Designing a nanobody against a glycosyl transferase family 28 protein

The target is a glycosyl transferase family 28 C-terminal domain-containing protein from Propionibacteriaceae.

Target sequence: MRTDIVCTIGTDHHQFGRLLDWLDDWLEAHPQYRATTLVQHGQSRPSRLARNQSFMPWAELVEMMANCQVVITHAGPASLFEARAAGHLPICVPRDPGLEEIVDAHQQRFARLLARDELVALCENRADFEAALNRFVTDPASQVVEYDQNRVARTVANLDTIMAEFAAKRTRRRR

Starting nanobody, numbered sequentially along the chain: QVQLQESGGGLVQPGGSLRLSCAASGTDISLNRMGWYRQAPGKERELVASITPKSNAVYAESVEGRFTISRDNVKNTLYLQMNSLKPEDTAMYYCRDNRKGSWGQGTQVTVSS

The two are predicted to dock like this:
Amino acid sequence: MRTDIVCTIGTDHHQFGRLLDWLDDWLEAHPQYRATTLVQHGQSRPSRLARNQSFMPWAELVEMMANCQVVITHAGPASLFEARAAGHLPICVPRDPGLEEIVDAHQQRFARLLARDELVALCENRADFEAALNRFVTDPASQVVEYDQNRVARTVANLDTIMAEFAAKRTRRRR
Amino acid sequence: QVQLQESGGGLVQPGGSLRLSCAASGTDISLNRMGWYRQAPGKERELVASITPKSNAVYAESVEGRFTISRDNVKNTLYLQMNSLKPEDTAMYYCRDNRKGSWGQGTQVTVSS
């Protein structure tokens, strides 16, 4: 069975219904993609319109990403970097601690850093999500990227530096 | 370690056809997304066509309907069939294994009346 869109939201126990709602609303308006969209939803509720799988061996997820047209994911580093290695500019929707989707803002900070380097299509609202998804399904060549492992490593190194600085700053403030 | 060697370019009249080949070694082209790219003088390199391991293809809008990407997994060779060629298709053409590729020397396609 052909899969055009792969959406993975990780295995975090917090619900990520916001992304699933955005995707379900989009699939309501695009019924031709319902049968060819696969959602790996972990501990979140499933999509109402797509094909669903709660958990998937990593090798299977890698194979799905290698063969699909569009990847939608949370801001998990493994999923984002594998999507890029498979040739995708991933649509990245970071979990938001203000919405109780994760314990802190690390996904948002990571996603924003990657977006500055144009490594992801960052979507922090429904309008950006719909625009990115519309563009990528109507012009699939627009989301094909060259993988550059050194560029990814530089971005990851910058994140580690930023996180270390935040940790040091918090320690001084509590003193 | 990965070697991709493009061939099949040449001089052709508008409306003509060419078939490009990309012989691969050091990688199994059946396992990764493969692509054809082109670069005209003074322009940025651009994606022309891409093919997934299960042979799902995408094309740049400018070539859709005229070009076909394919591969032969037994020969470990990627192809680009180019029909209805236009002067705007004149460029150096490169193949790439998305996960493992470096750029080779490419093959020149020249479409002139």
């Amino acid at each position: 069975m052909r899969t055009d869109i792969v959406c993975t939201i990780g295995t975090d126990h917090h619900q990520f219904g916001r992304l699933l709602d955005w995707l379900d609303d989009w699939l309501e308006a695009h019924p031709q993609y319902r049968a060819t969209t696969l959602v790996q939803h972990g501990q979140s509720r499933p999509s109402r319109l797509a094909r669903n799988q709660s958990f998937m061996p990593w090798a299977e997820l890698v194979e799905m990403m290698a063969n699909c047209q569009v990847v939608i994911t949370h801001a998990g580093p493994a999923s984002l970097f594998e999507a890029r290695a498979a040739g995708h500019l991933p649509i990245c929707v970071p979990r938001d601690p203000g919405l109780e989707e994760i314990v802190d803002a690390h996904q948002q900070r990571f996603a924003r850093l990657l977006a500055r380097d144009e490594l992801v299509a960052l979507c922090e609202n429904r309008a950006d999500f719909e625009a990115a998804l519309n563009r990528f399904v109507t012009d699939p060549a627009s989301q094909v990227v060259e993988y550059d492992q050194n560029r990814v490593a530089r971005t990851v190194a910058n994140l580690d530096t930023i996180m270390a600085e935040f940790a040091a700053k918090r320690t001084r403030r509590r003193r | 370690q990965v070697q991709l060697q493009e061939s099949g370019g040449g001089l052709v009249q508008p409306g003509g056809s060419l078939r490009l080949s990309c012989a691969a070694s050091g990688t199994d082209i059946s396992l990764n997304r493969m692509g054809w790219y082109r670069q005209a003088p003074g322009k940025e390199r651009e994606l022309v066509a891409s093919i997934t391991p299960k042979s799902n293809a995408v094309y740049a809008e400018s070539v859709e309907g005229r070009f076909t990407i394919s591969r032969d997994n037994v020969k470990n060779t990627l192809y680009l069939q180019m029909n209805s060629l236009k002067p705007e298709d004149t460029a150096m053409y490169y193949c790439r294994d998305n996960r493992k590729g470096s750029w080779g020397q490419g093959t020149q396609v020249t479409v002139s009346s």

Every structure and binding outcome here is computed, and none has been measured.

1. The binder's Pro53 rests against target Ala66 and Asn67, while its Lys54 contacts Asn67 and forms a salt bridge with target Glu63. Is the P53Y, K54L design predicted to strengthen or weaken binding? Prediction: Weaken it greatly. No reliable bound structure emerges. Losing either the rigid proline or the charge pair could be responsible.

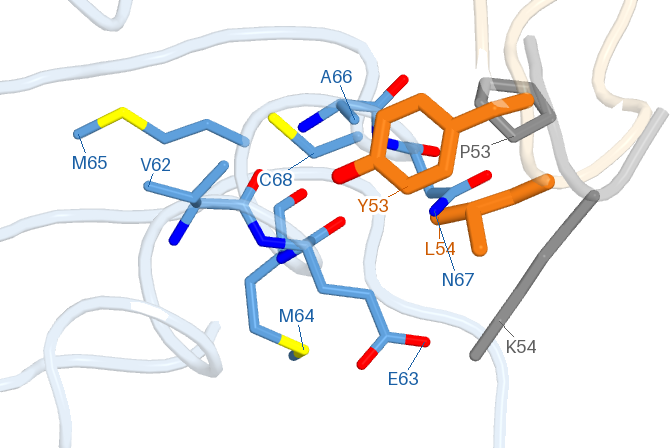
P53Y and K54L laid onto the parent's pose near Glu63, Ala66 and Asn67, with old side chains gray, new ones orange and target residues blue. Here and below, any dashes link polar atoms that lie close in one sampled model; the description keeps to bonds found in a majority of the models.

2. True or false: P53K alone, replacing the proline beside target Ala66 and Asn67, would boost predicted affinity? Prediction: False; it falls sharply. The binder finds no dependable placement. Proline's compact ring probably both fits this spot and shapes the CDR2 loop, which a long, flexible lysine would do poorly.

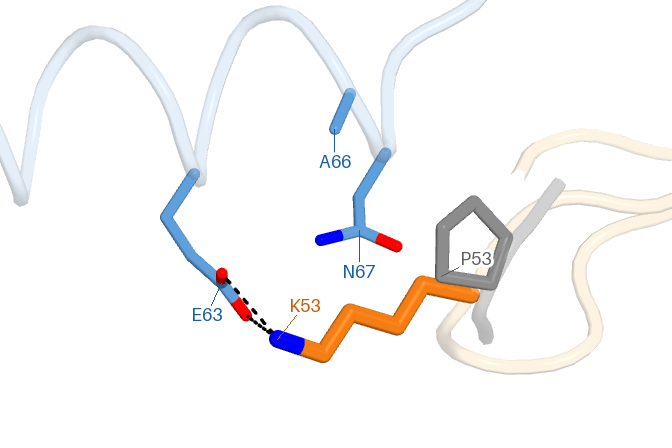
P53K beside target Glu63, Ala66 and Asn67.

3. The binder's Asn56, also in CDR2, hydrogen-bonds to the backbone of target Asn67. Does N56Y send modelled binding up, down or leave it flat? Prediction: Up, and this design becomes the parent. Tyr56 lies against target Arg2 and Asn67, and its broad ring plausibly offers more than the lost bond did. Meanwhile, binder Arg33 trades a hydrogen bond to the backbone of target Cys68 for contact with target Val144.

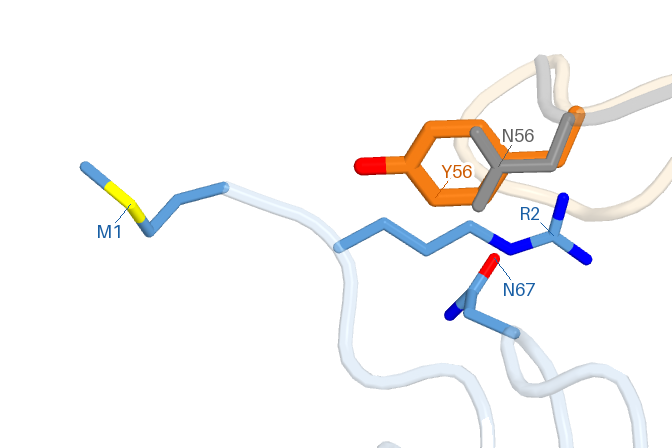
N56Y beside target Met1, Arg2 and Asn67.

4. In the binder's CDR3, Arg96 touches target Glu146 and hydrogen-bonds to the Tyr147 backbone, while Asn98 grazes the target stretches Arg84 to Gly87 and Val145 to Tyr147. Are R96I and N98L together predicted to strengthen or weaken binding? Prediction: Neither; it stays about the same, and the parent is kept. Both new side chains meet Glu146, and Leu98 bonds to Tyr147 backbone to backbone. One link to Tyr147 replaces another, so gains and losses may cancel.

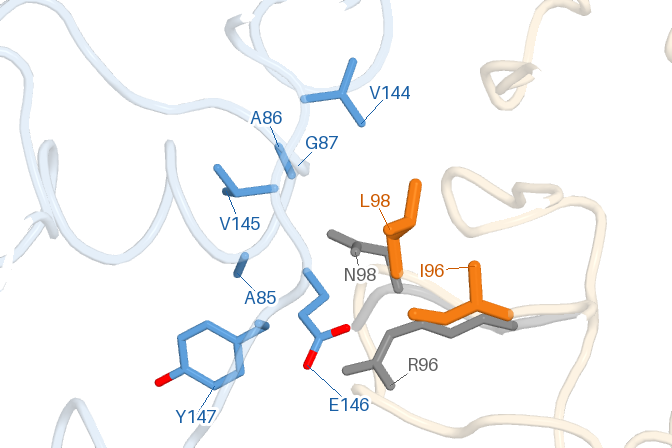
R96I and N98L near target Ala85 to Gly87 and Val144 to Tyr147.

5. True or false: N98A, trimming the asparagine that brushes the target around Ala85 and Tyr147, would raise computed affinity? Prediction: False; it stays level, and the swap is dropped. Ala98 also makes only glancing contact, which suggests that the asparagine side chain contributes little.

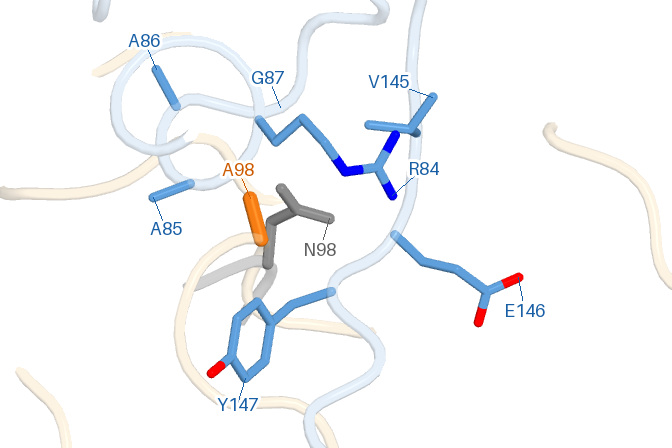
N98A near target Arg84 to Gly87 and Val145 to Tyr147.

6. The binder's Pro53 sits on target Ala66 and Asn67, whereas its Lys100 in CDR3 has no lasting partner. Up, down or flat: how do P53R and K100Y affect predicted binding? Prediction: Far down. The complex becomes too uncertain to assign contacts. The result resembles P53K, although K100Y may contribute.

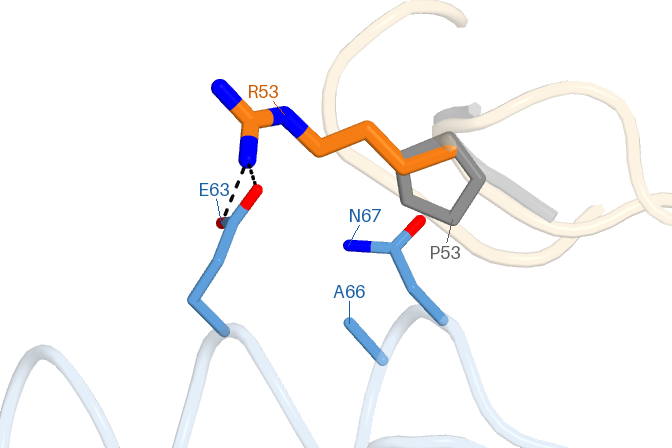
P53R beside target Glu63, Ala66 and Asn67.

7. The binder's Ala57 and Gly101 have no steady contacts, its Tyr59 skims target Ala141, and its Asn98 lies loosely near target Tyr147. Is the A57P, Y59I, N98L, G101S design expected to strengthen or weaken binding? Prediction: Strengthen it, and all four swaps enter the parent. Leu98 forms a backbone hydrogen bond with Tyr147, while the other three gain no contacts. Binder Val58 now reaches Ala141, and binder Arg33 regains its bond to target Cys68. Pro57 may stiffen CDR2, but no single swap can take the credit.

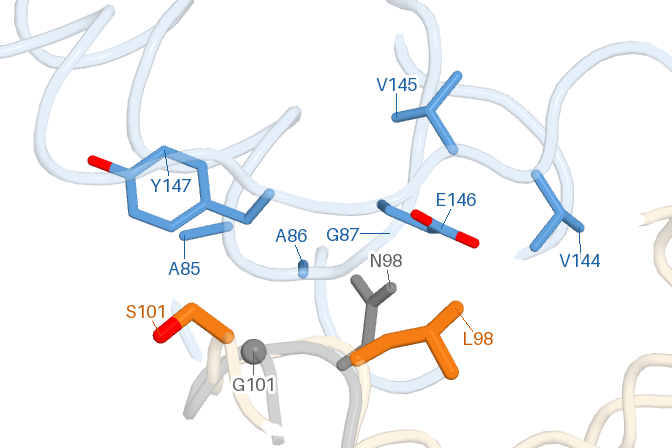
N98L and G101S near target Ala85 to Gly87 and Val144 to Tyr147.

8. The binder's Tyr56 leans on target Arg2 and Asn67. True or false: Y56M would improve predicted affinity? Prediction: False; it goes down. Met56 keeps the contact with Arg2 but loses Asn67. A flat ring seems to span the two better than a slender, flexible chain.

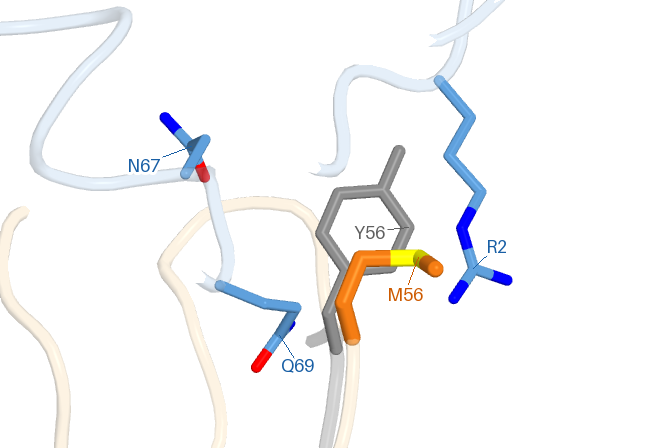
Y56M beside target Arg2, Asn67 and Gln69.

9. The binder's Pro53 meets target Ala66 and Asn67, and its Leu98 shares a backbone hydrogen bond with target Tyr147. Are P53V and L98F predicted to strengthen or weaken binding? Prediction: Weaken it severely. No trustworthy complex results. Valine is small and nonpolar but lacks proline's backbone constraint, which may matter here, though the bulkier Phe98 could also interfere.

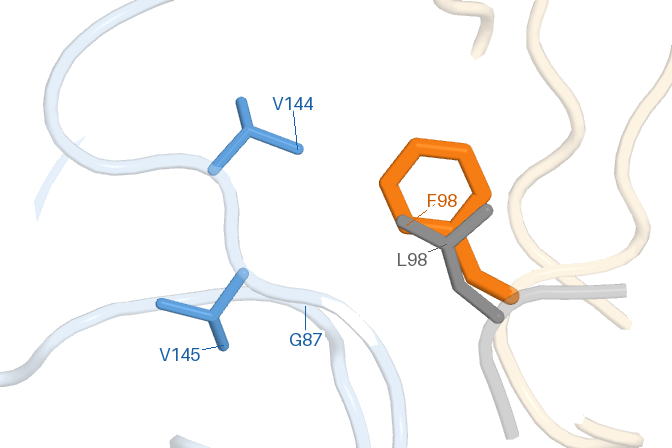
L98F near target Gly87, Val144 and Val145.

10. P53N replaces the proline against target Ala66 and Asn67, and I59L alters a residue just within reach of target Ala141. Is modelled binding up, down or flat? Prediction: Steeply down. The binder has no clear placement. Given P53K, the missing proline is a likelier cause than the mild change at position 59.

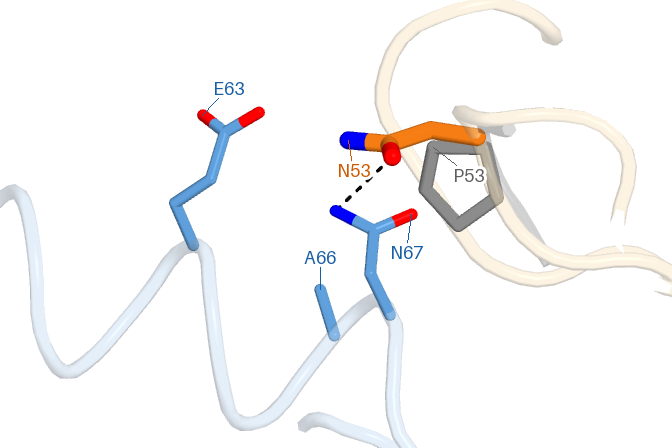
P53N beside target Glu63, Ala66 and Asn67.

11. The binder's Arg33, in CDR1, hydrogen-bonds to the backbones of target Cys68 and Ala86. True or false: R33V would boost computed affinity? Prediction: False; it drops a long way. The bound arrangement becomes uncertain, probably because valine's short side chain can neither reach those backbone oxygens nor donate a hydrogen bond.

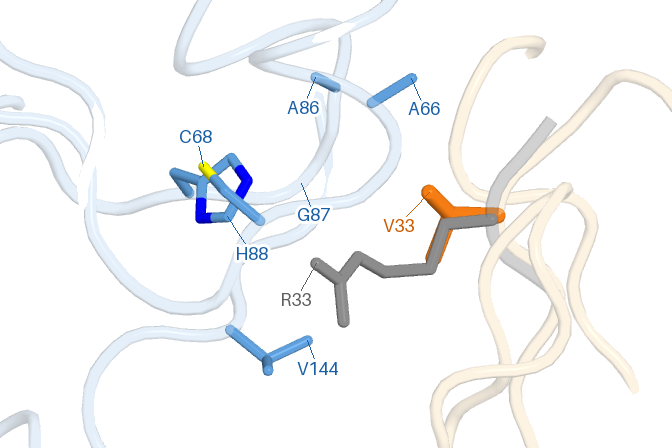
R33V laid onto the parent's pose near target Cys68, Ala86 and His88.

12. The binder's Arg33 bonds to target Cys68 and Ala86, and its Tyr56 covers target Arg2 and Asn67. Its Val58 touches target Pro140 and Ala141, and its Arg96 now forms a salt bridge with target Glu146. Is the R33P, Y56F, V58I, R96T design predicted to strengthen or weaken binding? Prediction: Weaken it greatly. No contacts can be read reliably. Losing Arg33 could be enough, so little can be concluded about the other swaps.

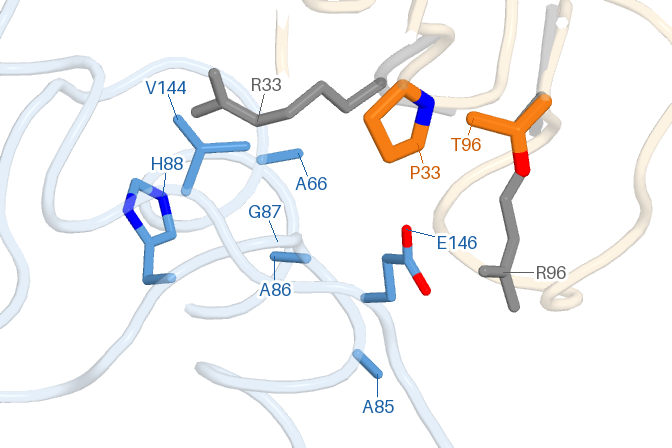
R33P and R96T laid onto the parent's pose near target Ala86, His88 and Glu146.

13. R33Q puts a neutral polar residue in place of the arginine bonded to target Cys68 and Ala86. Up, down or flat: where does predicted binding go? Prediction: Far down. Gln33 keeps only the bond to Ala86. The N56Y design improves despite losing the Cys68 bond, so that loss is an incomplete explanation, and arginine's charge or length may be what counts.

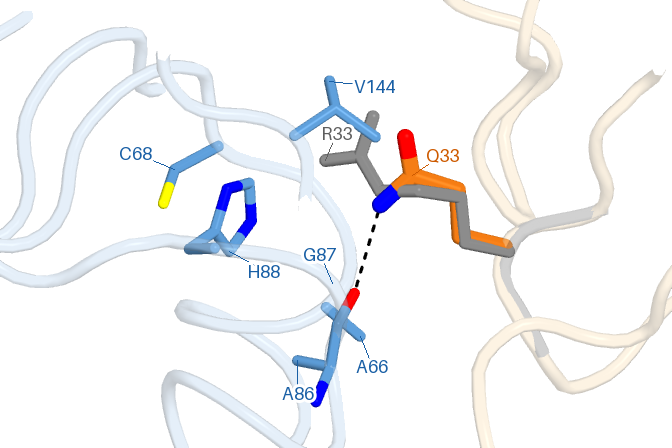
R33Q near target Cys68, Ala86, His88 and Val144.

14. The binder's Ser50, in CDR2, makes only faint contact with target Val144. True or false: S50G would raise modelled affinity? Prediction: False; it falls heavily. Gly50 has no stable contact, while binder Arg33 gains a hydrogen bond to target His88. These contacts do not explain the drop; perhaps glycine loosens the base of the loop.

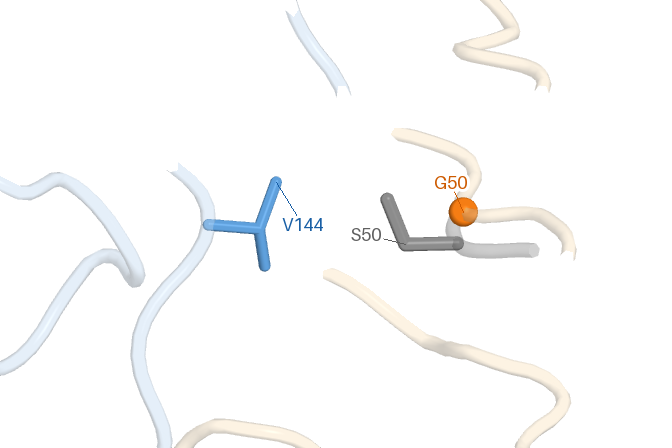
S50G beside target Val144.

15. The binder's Pro53 and Tyr56 both press on target Asn67, its Pro57 has no regular partner, and its Lys100 grazes target Tyr147. Is the P53Y, Y56N, P57E, K100D design expected to strengthen or weaken binding? Prediction: Weaken it sharply. No convincing complex appears. Removing Pro53 and undoing the favorable N56Y are both plausible causes, and the effect of the added negative charges cannot be separated from them.

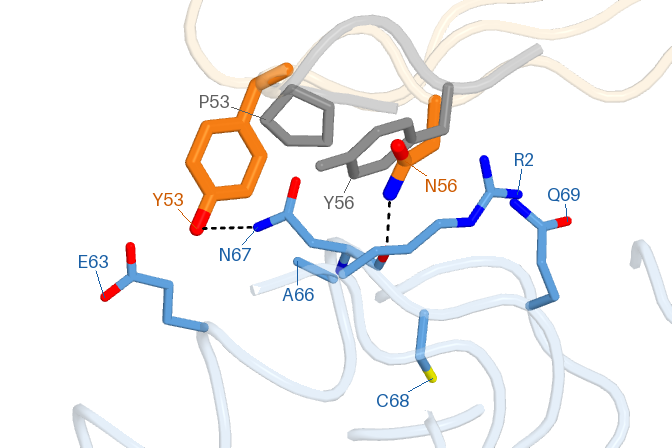
P53Y and Y56N near target Arg2, Glu63, Ala66 and Asn67.

16. The binder's Arg96 lies against target Glu146 and pairs with its charge, while binder Ser101 makes no lasting contact. Up, down or flat: how do R96I and S101Y affect predicted binding? Prediction: Up, and this design becomes the parent. Ile96 gives up the salt bridge but still touches Glu146, as binder Leu98 now does. Tyr101 lies across target Glu146, Tyr147 and Asp148. The wider packing plausibly outweighs losing both the bridge and binder Arg33's bond to target Cys68, though neither swap is tested alone.

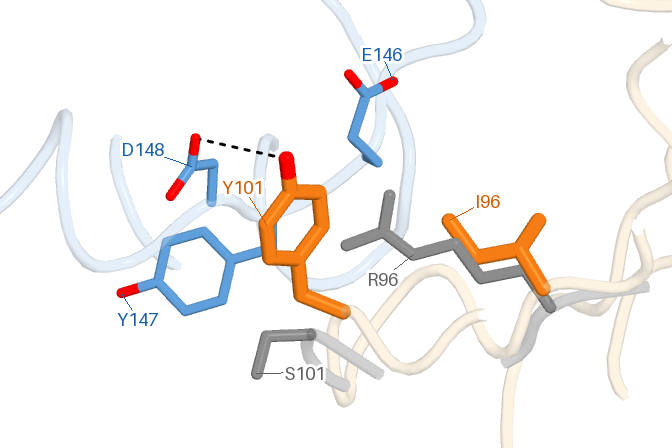
R96I and S101Y beside target Glu146, Tyr147 and Asp148.

17. The binder's Ser50 brushes target Val144, and its Pro53 meets target Ala66 and Asn67. Its Ile96 and Tyr101 together cover target Glu146 to Asp148. True or false: S50T, P53S, I96Y and Y101N would boost computed affinity? Prediction: False; it drops steeply. The binder's position is unresolved. Losing the proline and the ring at 101 may disturb both CDR2 and CDR3, but the four effects cannot be told apart.

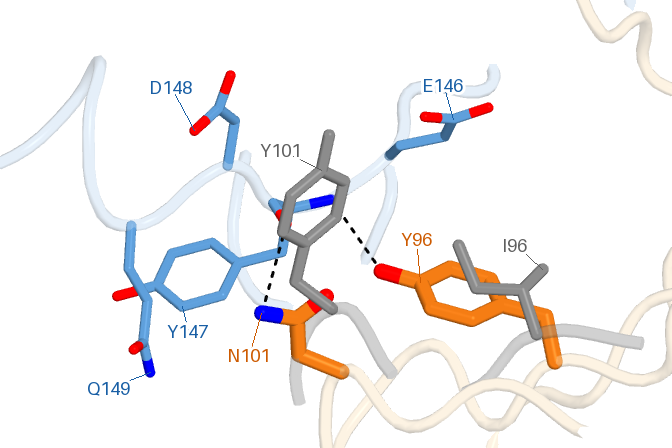
I96Y and Y101N near target Glu146 to Gln149.

18. The binder's Lys54 forms a salt bridge with target Glu63 and holds target Asn67 through packing and a backbone hydrogen bond. Is K54Q predicted to strengthen or weaken binding? Prediction: Weaken it greatly. Gln54 preserves both contacts with Asn67 and loses the bridge, which points to the positive charge as the important feature.

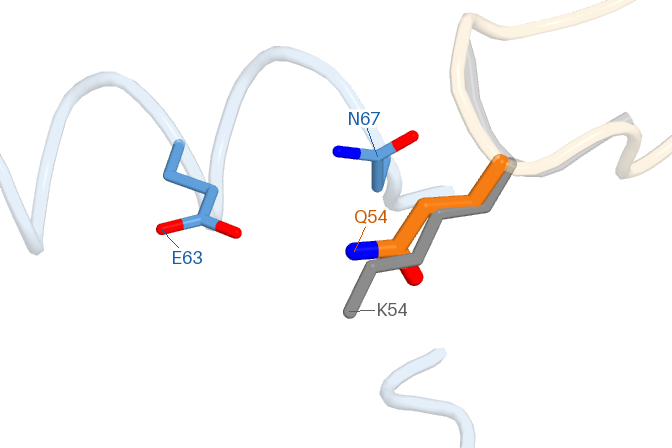
K54Q beside target Glu63 and Asn67.

The best overall is design 16, which carries N56Y, A57P, Y59I, R96I, N98L and G101Y relative to the start. It is predicted to bind far better than the starting nanobody, and its interface is modelled with confidence.

Final sequence: QVQLQESGGGLVQPGGSLRLSCAASGTDISLNRMGWYRQAPGKERELVASITPKSYPVIAESVEGRFTISRDNVKNTLYLQMNSLKPEDTAMYYCIDLRKYSWGQGTQVTVSS

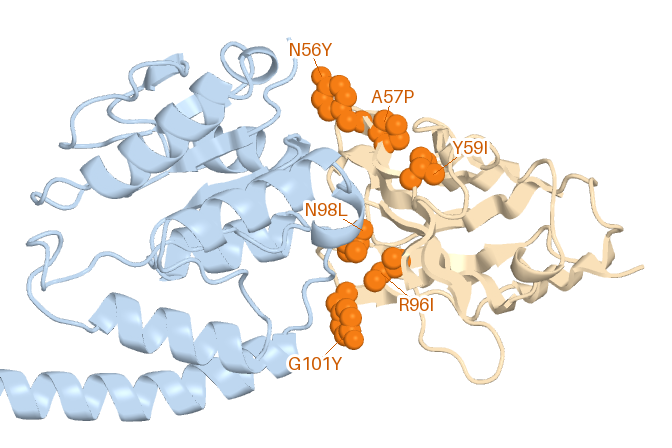
The whole final complex, with the target pale blue, the binder pale orange and side chains that differ from the start as orange spheres.

The predictions favor a binder that keeps three anchors: Arg33 reaching the backbone of target Ala86, Pro53 against target Ala66 and Asn67, and a positive Lys54 opposite target Glu63. They also favor an aromatic ring at binder position 56, spanning target Arg2 and Asn67. In CDR3 they favor nonpolar and aromatic side chains along target Glu146 to Asp148, supplied by Ile96, Leu98 and Tyr101. These three, like the binder's Pro57 and Ile59, are supported only in combination with other swaps.

The binder changes to avoid are replacing Pro53 or Arg33, neutralizing Lys54 and cutting Ser50 back to glycine. Every design containing one of them is predicted to bind far worse than its parent.